Interviewer: The target is the RNase III domain of Mesoplasma florum Ribonuclease 3: MHEFFENFGIKINDSKIFSTALTHNSYANETKTKETYQRLEFLGDAVLQMYVSKFLYLNFTNAPEGKLTKTRSDIVRQETLSEIAKMIDLGKIIRLGQGEIKSKGYEKPSILSDVYEAVTAAIYLDQT

The starting minibinder is: DYKEEAEELLKEILSIKDREEALELFDEAFKKFKKYLEEGDDDEEFKYFIKELILLYIFKFILN

Predicted structure:
Amino acid sequence: MHEFFENFGIKINDSKIFSTALTHNSYANETKTKETYQRLEFLGDAVLQMYVSKFLYLNFTNAPEGKLTKTRSDIVRQETLSEIAKMIDLGKIIRLGQGEIKSKGYEKPSILSDVYEAVTAAIYLDQT
Amino acid sequence: DYKEEAEELLKEILSIKDREEALELFDEAFKKFKKYLEEGDDDEEFKYFIKELILLYIFKFILN
């Protein structure tokens, strides 16, 4: 966990919030862990929407609002989020239950996308 | 294949540890692909790549 984020220049201050962001329900069910990534995913969606909105606003100054809105929706979606999650090798550090590991949950677009949003929230809370 | 070359560029940006050096490469890549979008040829692979480039920027530079 720490090595993964340090490779991207991210120093973890609160290890617990990052552990929560990386915890899938299948792991929590097997280990009786209560904290899973769903609430962080909820926050992470909002964080991504805000920062993507800001980036588009500042860098596409001639684009009408309708185009900015559509472009944002195309960026903040499962397909796109899962591809960047794969590129950073996020699946390697996700905590999955044994059954989910056997079904290769660490490669599933839905899990990768959810965890990417949860990690976004964890970084946001830890760094701000 | 542009997709393969684009993915290698994204991975290169991610691998650069010096923040300013990584930003210079990001800025060059973003300007190139922004120009393609503004000049009106909507190649789906280029549109897809710009989306990943924006998310990489937020992950590596903004939240950090």
């Amino acid at each position: 966990m720490h090595e993964f984020f340090e490779n991207f220049g991210i120093k973890i201050n609160d290890s617990k919030i990052f552990s929560t962001a990386l915890t899938h329900n299948s792991y929590a069910n097997e280990t009786k862990t209560k904290e899973t990534y769903q609430r962080l995913e909820f926050l992470g969606d909002a964080v991504l929407q805000m920062y993507v909105s800001k980036f588009l606003y500042l860098n596409f100054t001639n684009a009408p609002e309708g185009k900015l809105t559509k472009t944002r929706s195309d960026i903040v979606r499962q397909e796109t989020l899962s591809e960047i999650a794969k590129m950073i090798d996020l699946g390697k550090i996700i905590r999955l239950g044994q059954g989910e590991i056997k079904s290769k949950g660490y490669e599933k677009p839905s899990i990768l996308s959810d965890v990417y949003e949860a990690v976004t929230a964890a970084i946001y809370l830890d760094q701000t | 294949d542009y997709k393969e070359e684009a993915e290698e560029l994204l991975k290169e940006i991610l691998s650069i540890k010096d923040r300013e050096e990584a930003l210079e490469l990001f800025d060059e890549a973003f300007k190139k692909f922004k120009k393609y979008l503004e000049e009106g040829d909507d190649d789906e692979e280029f549109k897809y790549f710009i989306k990943e480039l924006i998310l990489l920027y937020i992950f590596k530079f903004i939240l950090n």

Designer: All structures and binding outcomes here are computed, not measured.

Interviewer: Binder Leu14 touches target Phe8, Met87 and Ile88, while binder Lys34 meets target Phe60 and hydrogen-bonds to Asn59's backbone. Is p.Leu14Phe + p.Lys34Glu at least as good as the start?

Designer: Yes, predicted binding matches, so the start remains the incumbent. The phenylalanine trades target Met87 for Phe4, and the glutamate has no lasting contact. Either the lysine is dispensable or the changes offset each other.

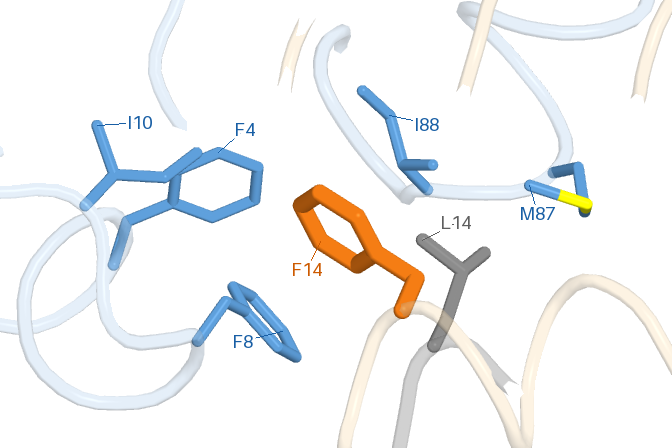
Binder p.Leu14Phe, old side chain gray and new orange, with target Phe4, Phe8, Met87 and Ile88 in blue. Only one of the repeated predictions is pictured each time, with dashes for its possible hydrogen bonds; the text counts only contacts that most of the models share.

Interviewer: Binder Asn64 touches target Ile10 and hydrogen-bonds to Gly9's backbone. Does p.Asn64His make it bind better?

Designer: Yes, predicted binding goes up, and this mutant becomes the incumbent. The histidine hydrogen-bonds to the backbone of target Phe8 and Gly9 and rests against Ile10 and Gln127. Its polar ring probably covers this edge more fully.

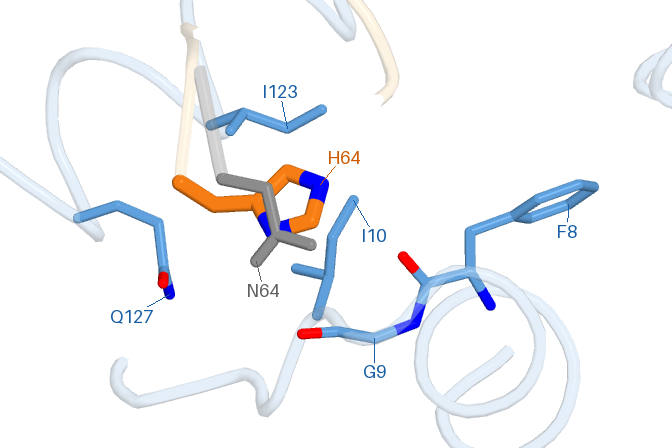
Binder p.Asn64His with target Phe8, Gly9, Ile10 and Gln127.

Interviewer: In the binder's third helix, Tyr48 contacts target Glu83, and Leu56 grazes target Ile84. Is p.Tyr48Phe + p.Leu56Ile predicted to be an improvement?

Designer: No, roughly equal, so neither is kept. The phenylalanine adds target Glu79 and Thr80, and the isoleucine settles against Ile84, but this extra contact brings no evident benefit.

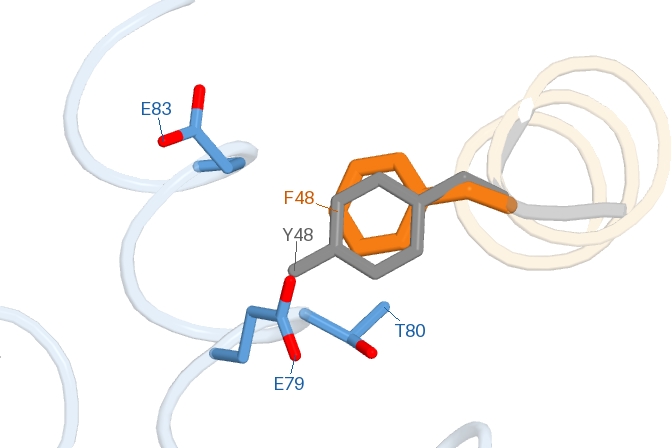
Binder p.Tyr48Phe with target Glu79, Thr80 and Glu83.

Interviewer: Binder Tyr48 and Glu52 both touch target Glu83, while binder Lys51 meets target Ile75 and forms a salt bridge with Asp74. Would you expect p.Tyr48Met + p.Lys51Tyr + p.Glu52Leu to destabilise the complex?

Designer: No, it is predicted to be stabilised, and all three carry forward. The methionine spans target Glu79, Thr80 and Glu83, the tyrosine hydrogen-bonds to Asp74, and the leucine lies against Glu83 and Ile84. Removing a negative charge beside target Glu83 plausibly relieves repulsion, though no mutation can be credited alone.

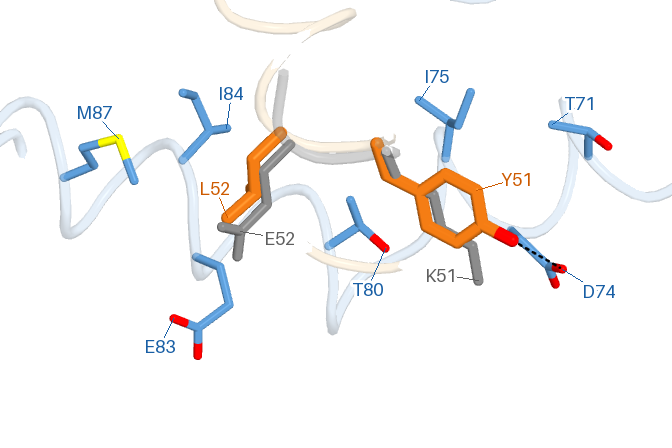
Binder p.Lys51Tyr + p.Glu52Leu with target Asp74, Ile75, Glu83 and Ile84.

Interviewer: Binder Leu55 nestles among target Ile75, Thr80, Leu81 and Ile84. I need something at least as good as the incumbent. Does p.Leu55Tyr clear that bar?

Designer: No, it is predicted to fall far short. The tyrosine reaches target Leu48 and Tyr116 and hydrogen-bonds to Ile75's backbone. However, binder Tyr51 loses its hydrogen bond and binder Ile54 loses target Ile75, suggesting that the bulky ring displaces its neighbours.

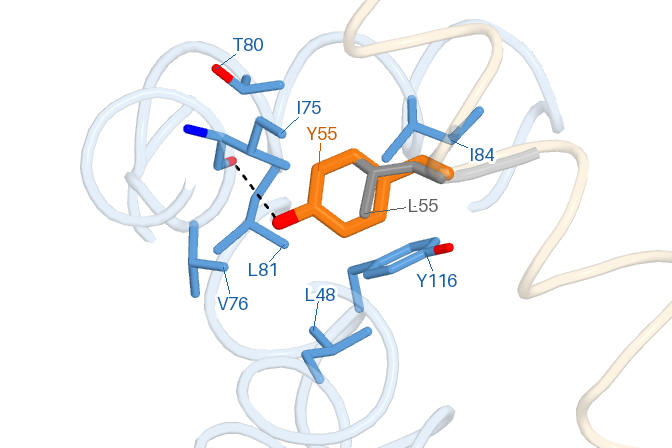
Binder p.Leu55Tyr with target Leu48, Ile75, Leu81 and Tyr116.

Interviewer: Binder Ser15 has no lasting target contact, and binder Phe26, in the second helix, touches target Phe55. Does p.Ser15Ala + p.Phe26Trp improve binding?

Designer: No, predicted binding stays about the same, and the incumbent stands. The alanine remains off the interface, and the tryptophan meets the same target residue, so its larger ring seems to add little.

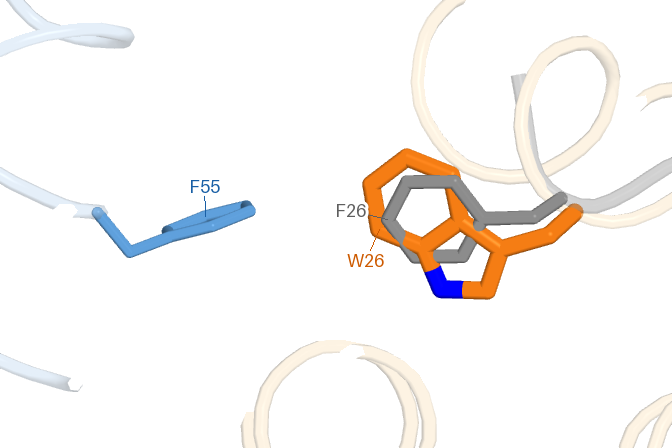
Binder p.Phe26Trp with target Phe55.

Interviewer: Binder Lys34 engages target Asn59 and Phe60, whereas binder Leu53 is outside the interface. Is p.Lys34Arg + p.Leu53Ala predicted to improve on the incumbent?

Designer: No, it is a step backward. Arginine preserves the lysine's contacts and alanine makes none, but binder Phe26 loses target Phe55. Shortening Leu53 may weaken support within the binder, although this pair cannot separate the causes.

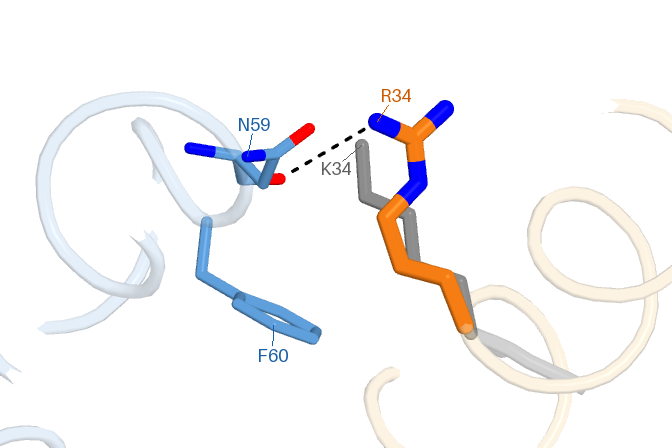
Binder p.Lys34Arg with target Asn59 and Phe60.

Interviewer: Binder Ile50 has no regular target partner, and binder Ile62 leans on target Tyr51. Would p.Ile50Leu + p.Ile62Ala destabilise the complex?

Designer: No, the prediction is a more stable complex, making this the incumbent. The leucine brushes target Phe60, the alanine still meets target Tyr51, and binder Leu63 gains target Tyr124. A smaller residue at 62 may let the helix end settle better, but either mutation could be responsible.

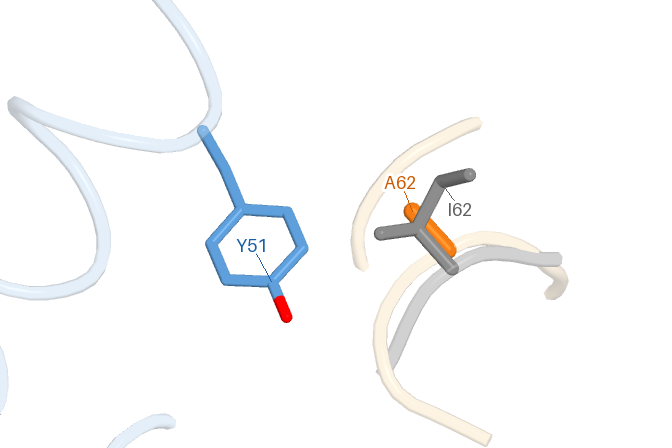
Binder p.Ile62Ala with target Tyr51.

Interviewer: Neither Gly40, in a binder loop, nor Phe46, in its third helix, holds a target contact. Does p.Gly40Asn + p.Phe46Ala at least match the incumbent?

Designer: Yes, and it surpasses it in predicted binding, so both are kept. Neither new residue engages the target, and the contacts do not explain the gain.

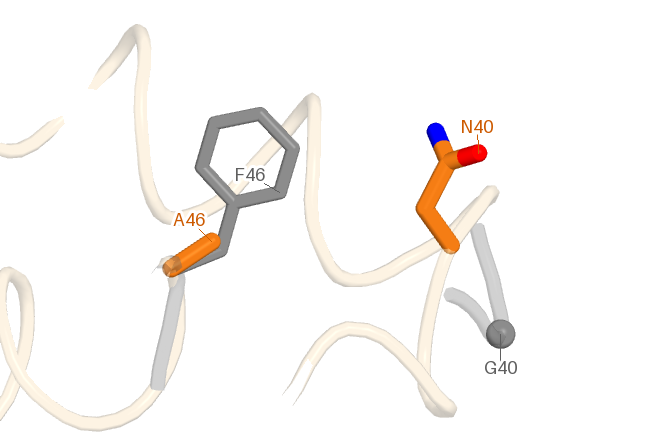
Binder p.Gly40Asn + p.Phe46Ala, with the old binder overlaid on the new pose and no target residue close enough to draw.

Interviewer: Binder Lys3 and Glu45 lie off the interface, while Lys34 still meets target Asn59 and Phe60. Does p.Lys3Arg + p.Lys34Arg + p.Glu45Asp bind better?

Designer: No, modelled binding is about the same, and none is adopted. Only the arginine at 34 contacts the target, just as lysine does. That points toward p.Leu53Ala as the earlier liability, though the backgrounds differ.

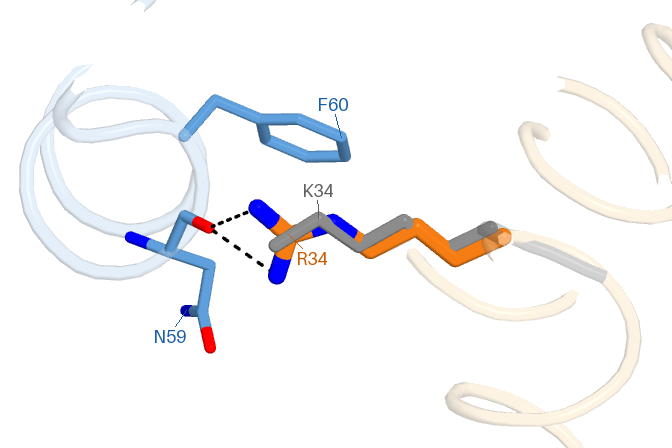
Binder p.Lys34Arg beside target Asn59 and Phe60.

Interviewer: Binder Leu55 still sits among target Ile75, Thr80, Leu81 and Ile84. On this incumbent, is p.Leu55Tyr predicted to be an improvement?

Designer: No, a step backward. The ring again adds target Leu48, Tyr116 and the backbone hydrogen bond, and binder Ile54 again loses target Ile75. Two setbacks from this mutation alone suggest that the pocket fits leucine better than a large, polar-tipped ring.

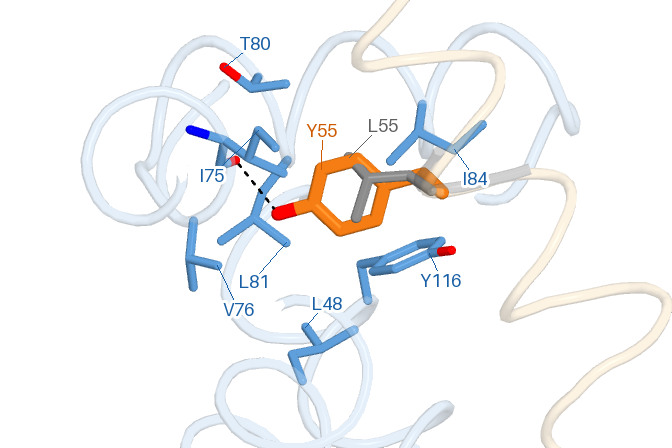
Binder p.Leu55Tyr amid target Ile75, Thr80, Leu81 and Ile84.

Interviewer: Binder Lys3 and Leu25 lack persistent target contacts. Would you expect p.Lys3Arg + p.Leu25Met to destabilise the complex?

Designer: No, predicted stability is about the same, and the incumbent stays. Both replacements remain off the interface and conserve the original chemistry, which probably explains the indifference.

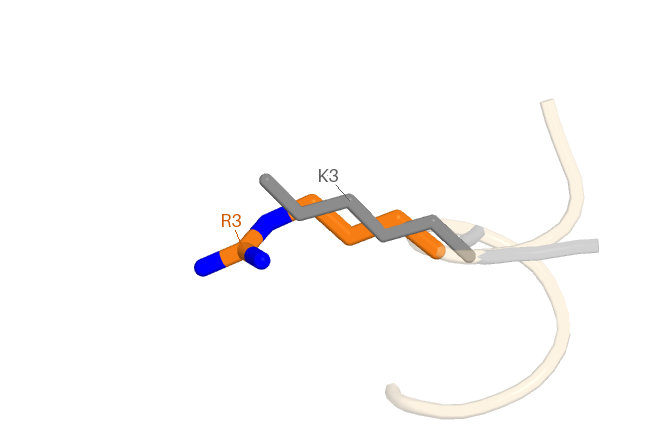
Binder p.Lys3Arg, with no target residue near enough to show.

Interviewer: Binder Leu56 only skims target Ile84. Is p.Leu56Val at least as good as the incumbent?

Designer: Yes, it matches it in the prediction, without replacing it. Valine skims the same residue. Together with the earlier isoleucine, this suggests a peripheral position tolerant of different aliphatic shapes.

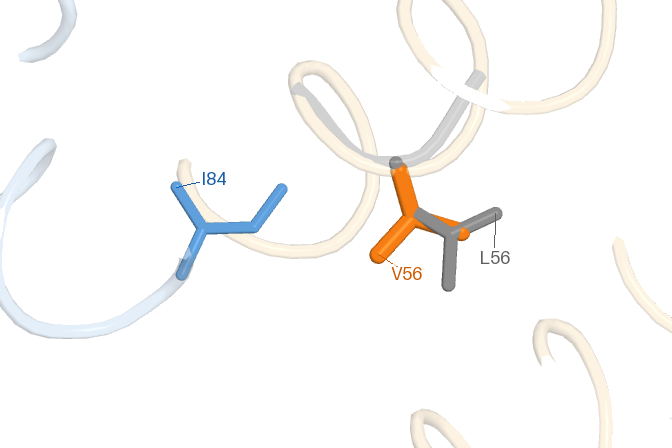
Binder p.Leu56Val with target Ile84.

Interviewer: Binder Met48 touches target Glu79 and Thr80, binder Tyr57 meets target Phe55, and binder Lys60 grazes target Phe8. Does p.Met48Ile + p.Tyr57Ile + p.Lys60Arg strengthen binding?

Designer: No, it is predicted to bind far worse. Position 57 retains its partner and the arginine rests on target Phe8, but position 48 disengages and binder Leu55 loses target Thr80. Isoleucine may lack the reach of methionine or an aromatic ring at 48, though the other mutations could share the blame.

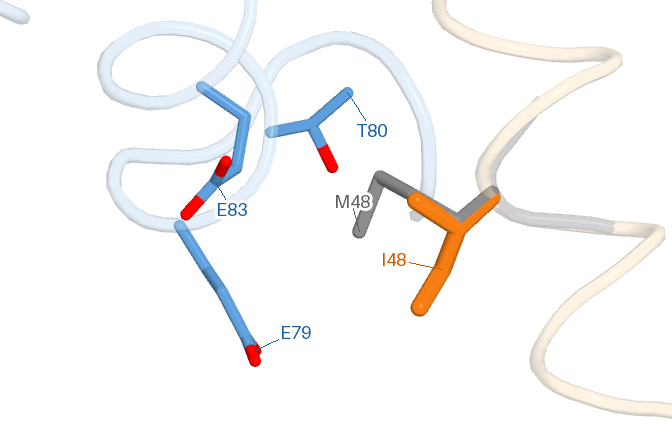
Binder p.Met48Ile with target Glu79, Thr80 and Glu83.

Interviewer: The binder's Lys32, in its second helix, and Asp41, in a loop, have no consistent target partners. Is p.Lys32Ala + p.Asp41Pro a predicted improvement?

Designer: No, roughly equal, so it is set aside. Neither replacement engages the target, and these charges appear to matter little to the interface.

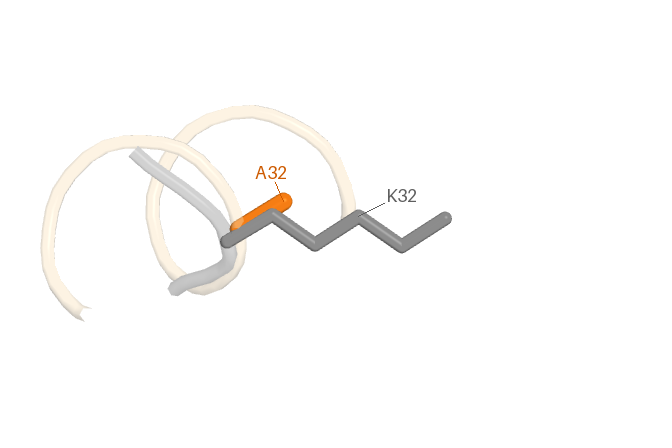
Binder p.Lys32Ala, with no target residue within drawing range.

Interviewer: Binder Lys3 and Phe33 also sit outside the interface. Would p.Lys3Arg + p.Phe33Ile destabilise the complex?

Designer: No, computed stability stays about level, and the incumbent remains. Neither new side chain holds a target contact. Binder Leu50 meets target Phe60 more fully, apparently to little effect.

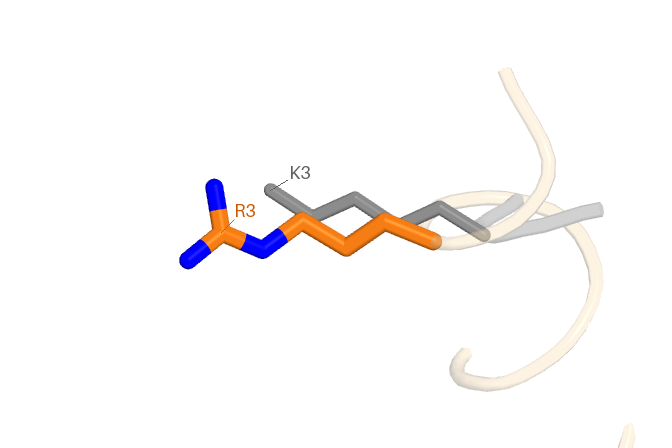
Binder p.Lys3Arg, with no target residue close enough to appear.

Interviewer: Binder Glu7 brushes target Met87, and binder Ile54 lies against target Phe55 and Ile75. Does p.Glu7Lys + p.Ile54Tyr clear the incumbent's bar?

Designer: No, predicted binding falls short. The lysine finds no lasting partner, the tyrosine adds target Leu56 and Phe60, and binder Lys11 loses target Met87. The larger ring may shift the binder's seating, but the charge reversal could also contribute.

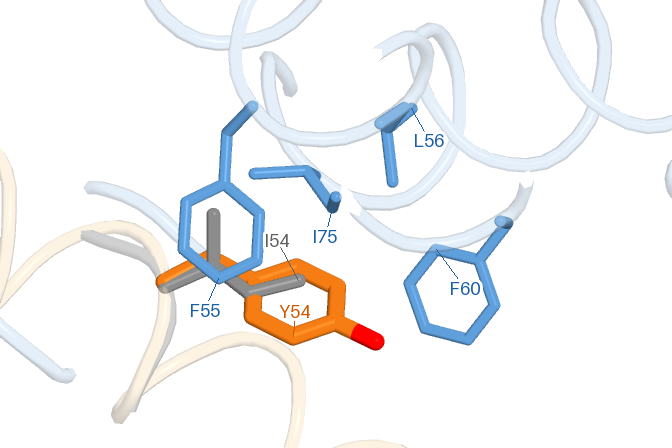
Binder p.Ile54Tyr with target Phe55, Leu56, Phe60 and Ile75.

Interviewer: Binder Leu10 touches target Met87, binder Tyr51 meets target Asp74 and Ile75, and binder Leu63 sits against target Tyr51, Ile123 and Tyr124. Does p.Leu10Thr + p.Tyr51Phe + p.Leu63Gln bind better?

Designer: No, predicted binding is far worse. The threonine keeps target Met87 and the phenylalanine adds Thr71, while the glutamine loses Tyr124 and hydrogen-bonds to Thr120's backbone. Putting polar groups against hydrophobic surfaces probably costs more than that bond repays, although no mutation is isolated.

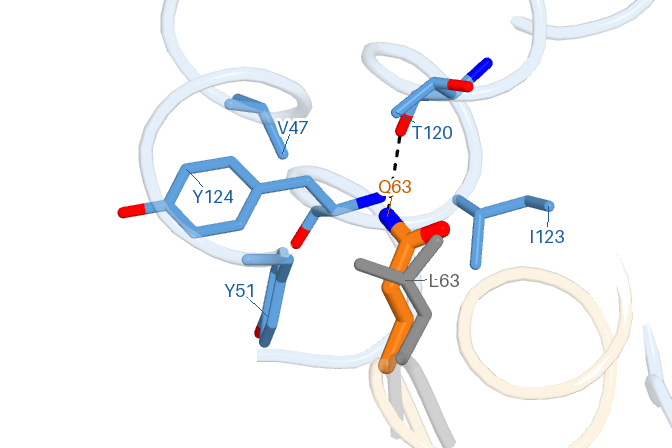
Binder p.Leu63Gln with target Tyr51, Thr120, Ile123 and Tyr124.

Interviewer: Which design is best overall?

Designer: The incumbent carrying p.Gly40Asn + p.Phe46Ala + p.Tyr48Met + p.Ile50Leu + p.Lys51Tyr + p.Glu52Leu + p.Ile62Ala + p.Asn64His. It is predicted to bind far better than the start, with a confidently modelled interface.

Its sequence is: DYKEEAEELLKEILSIKDREEALELFDEAFKKFKKYLEENDDDEEAKMFLYLLILLYIFKFALH

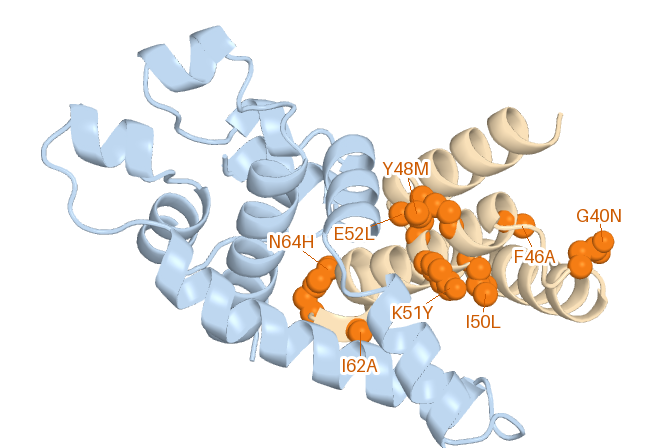
The whole final complex, target pale blue and binder pale orange, with side chains that differ from the start as orange spheres.

Interviewer: What does this target want from a binder?

Designer: The predictions favor a largely hydrophobic third helix, with binder Ile54, Leu55, Ile58, Phe59 and Leu63 covering the target's nonpolar surface. On the flanks, binder Leu10 and Leu14 meet target Met87, and binder Phe26, Phe30 and Tyr57 meet target Phe55.

They also favor histidine at binder position 64 and, as a group, methionine at 48, tyrosine at 51 and leucine at 52, all uncharged beside the target's acidic residues. Alanine at 62 is favored together with leucine at 50, as is asparagine at 40 with alanine at 46.

The clearest thing to avoid is tyrosine at 55, despite its added contacts. Less certainly, because they come with other mutations, the predictions discourage tyrosine at 54, alanine at 53, isoleucine at 48 or 57, polar residues at 10 or 63, and a negative charge facing target Glu83.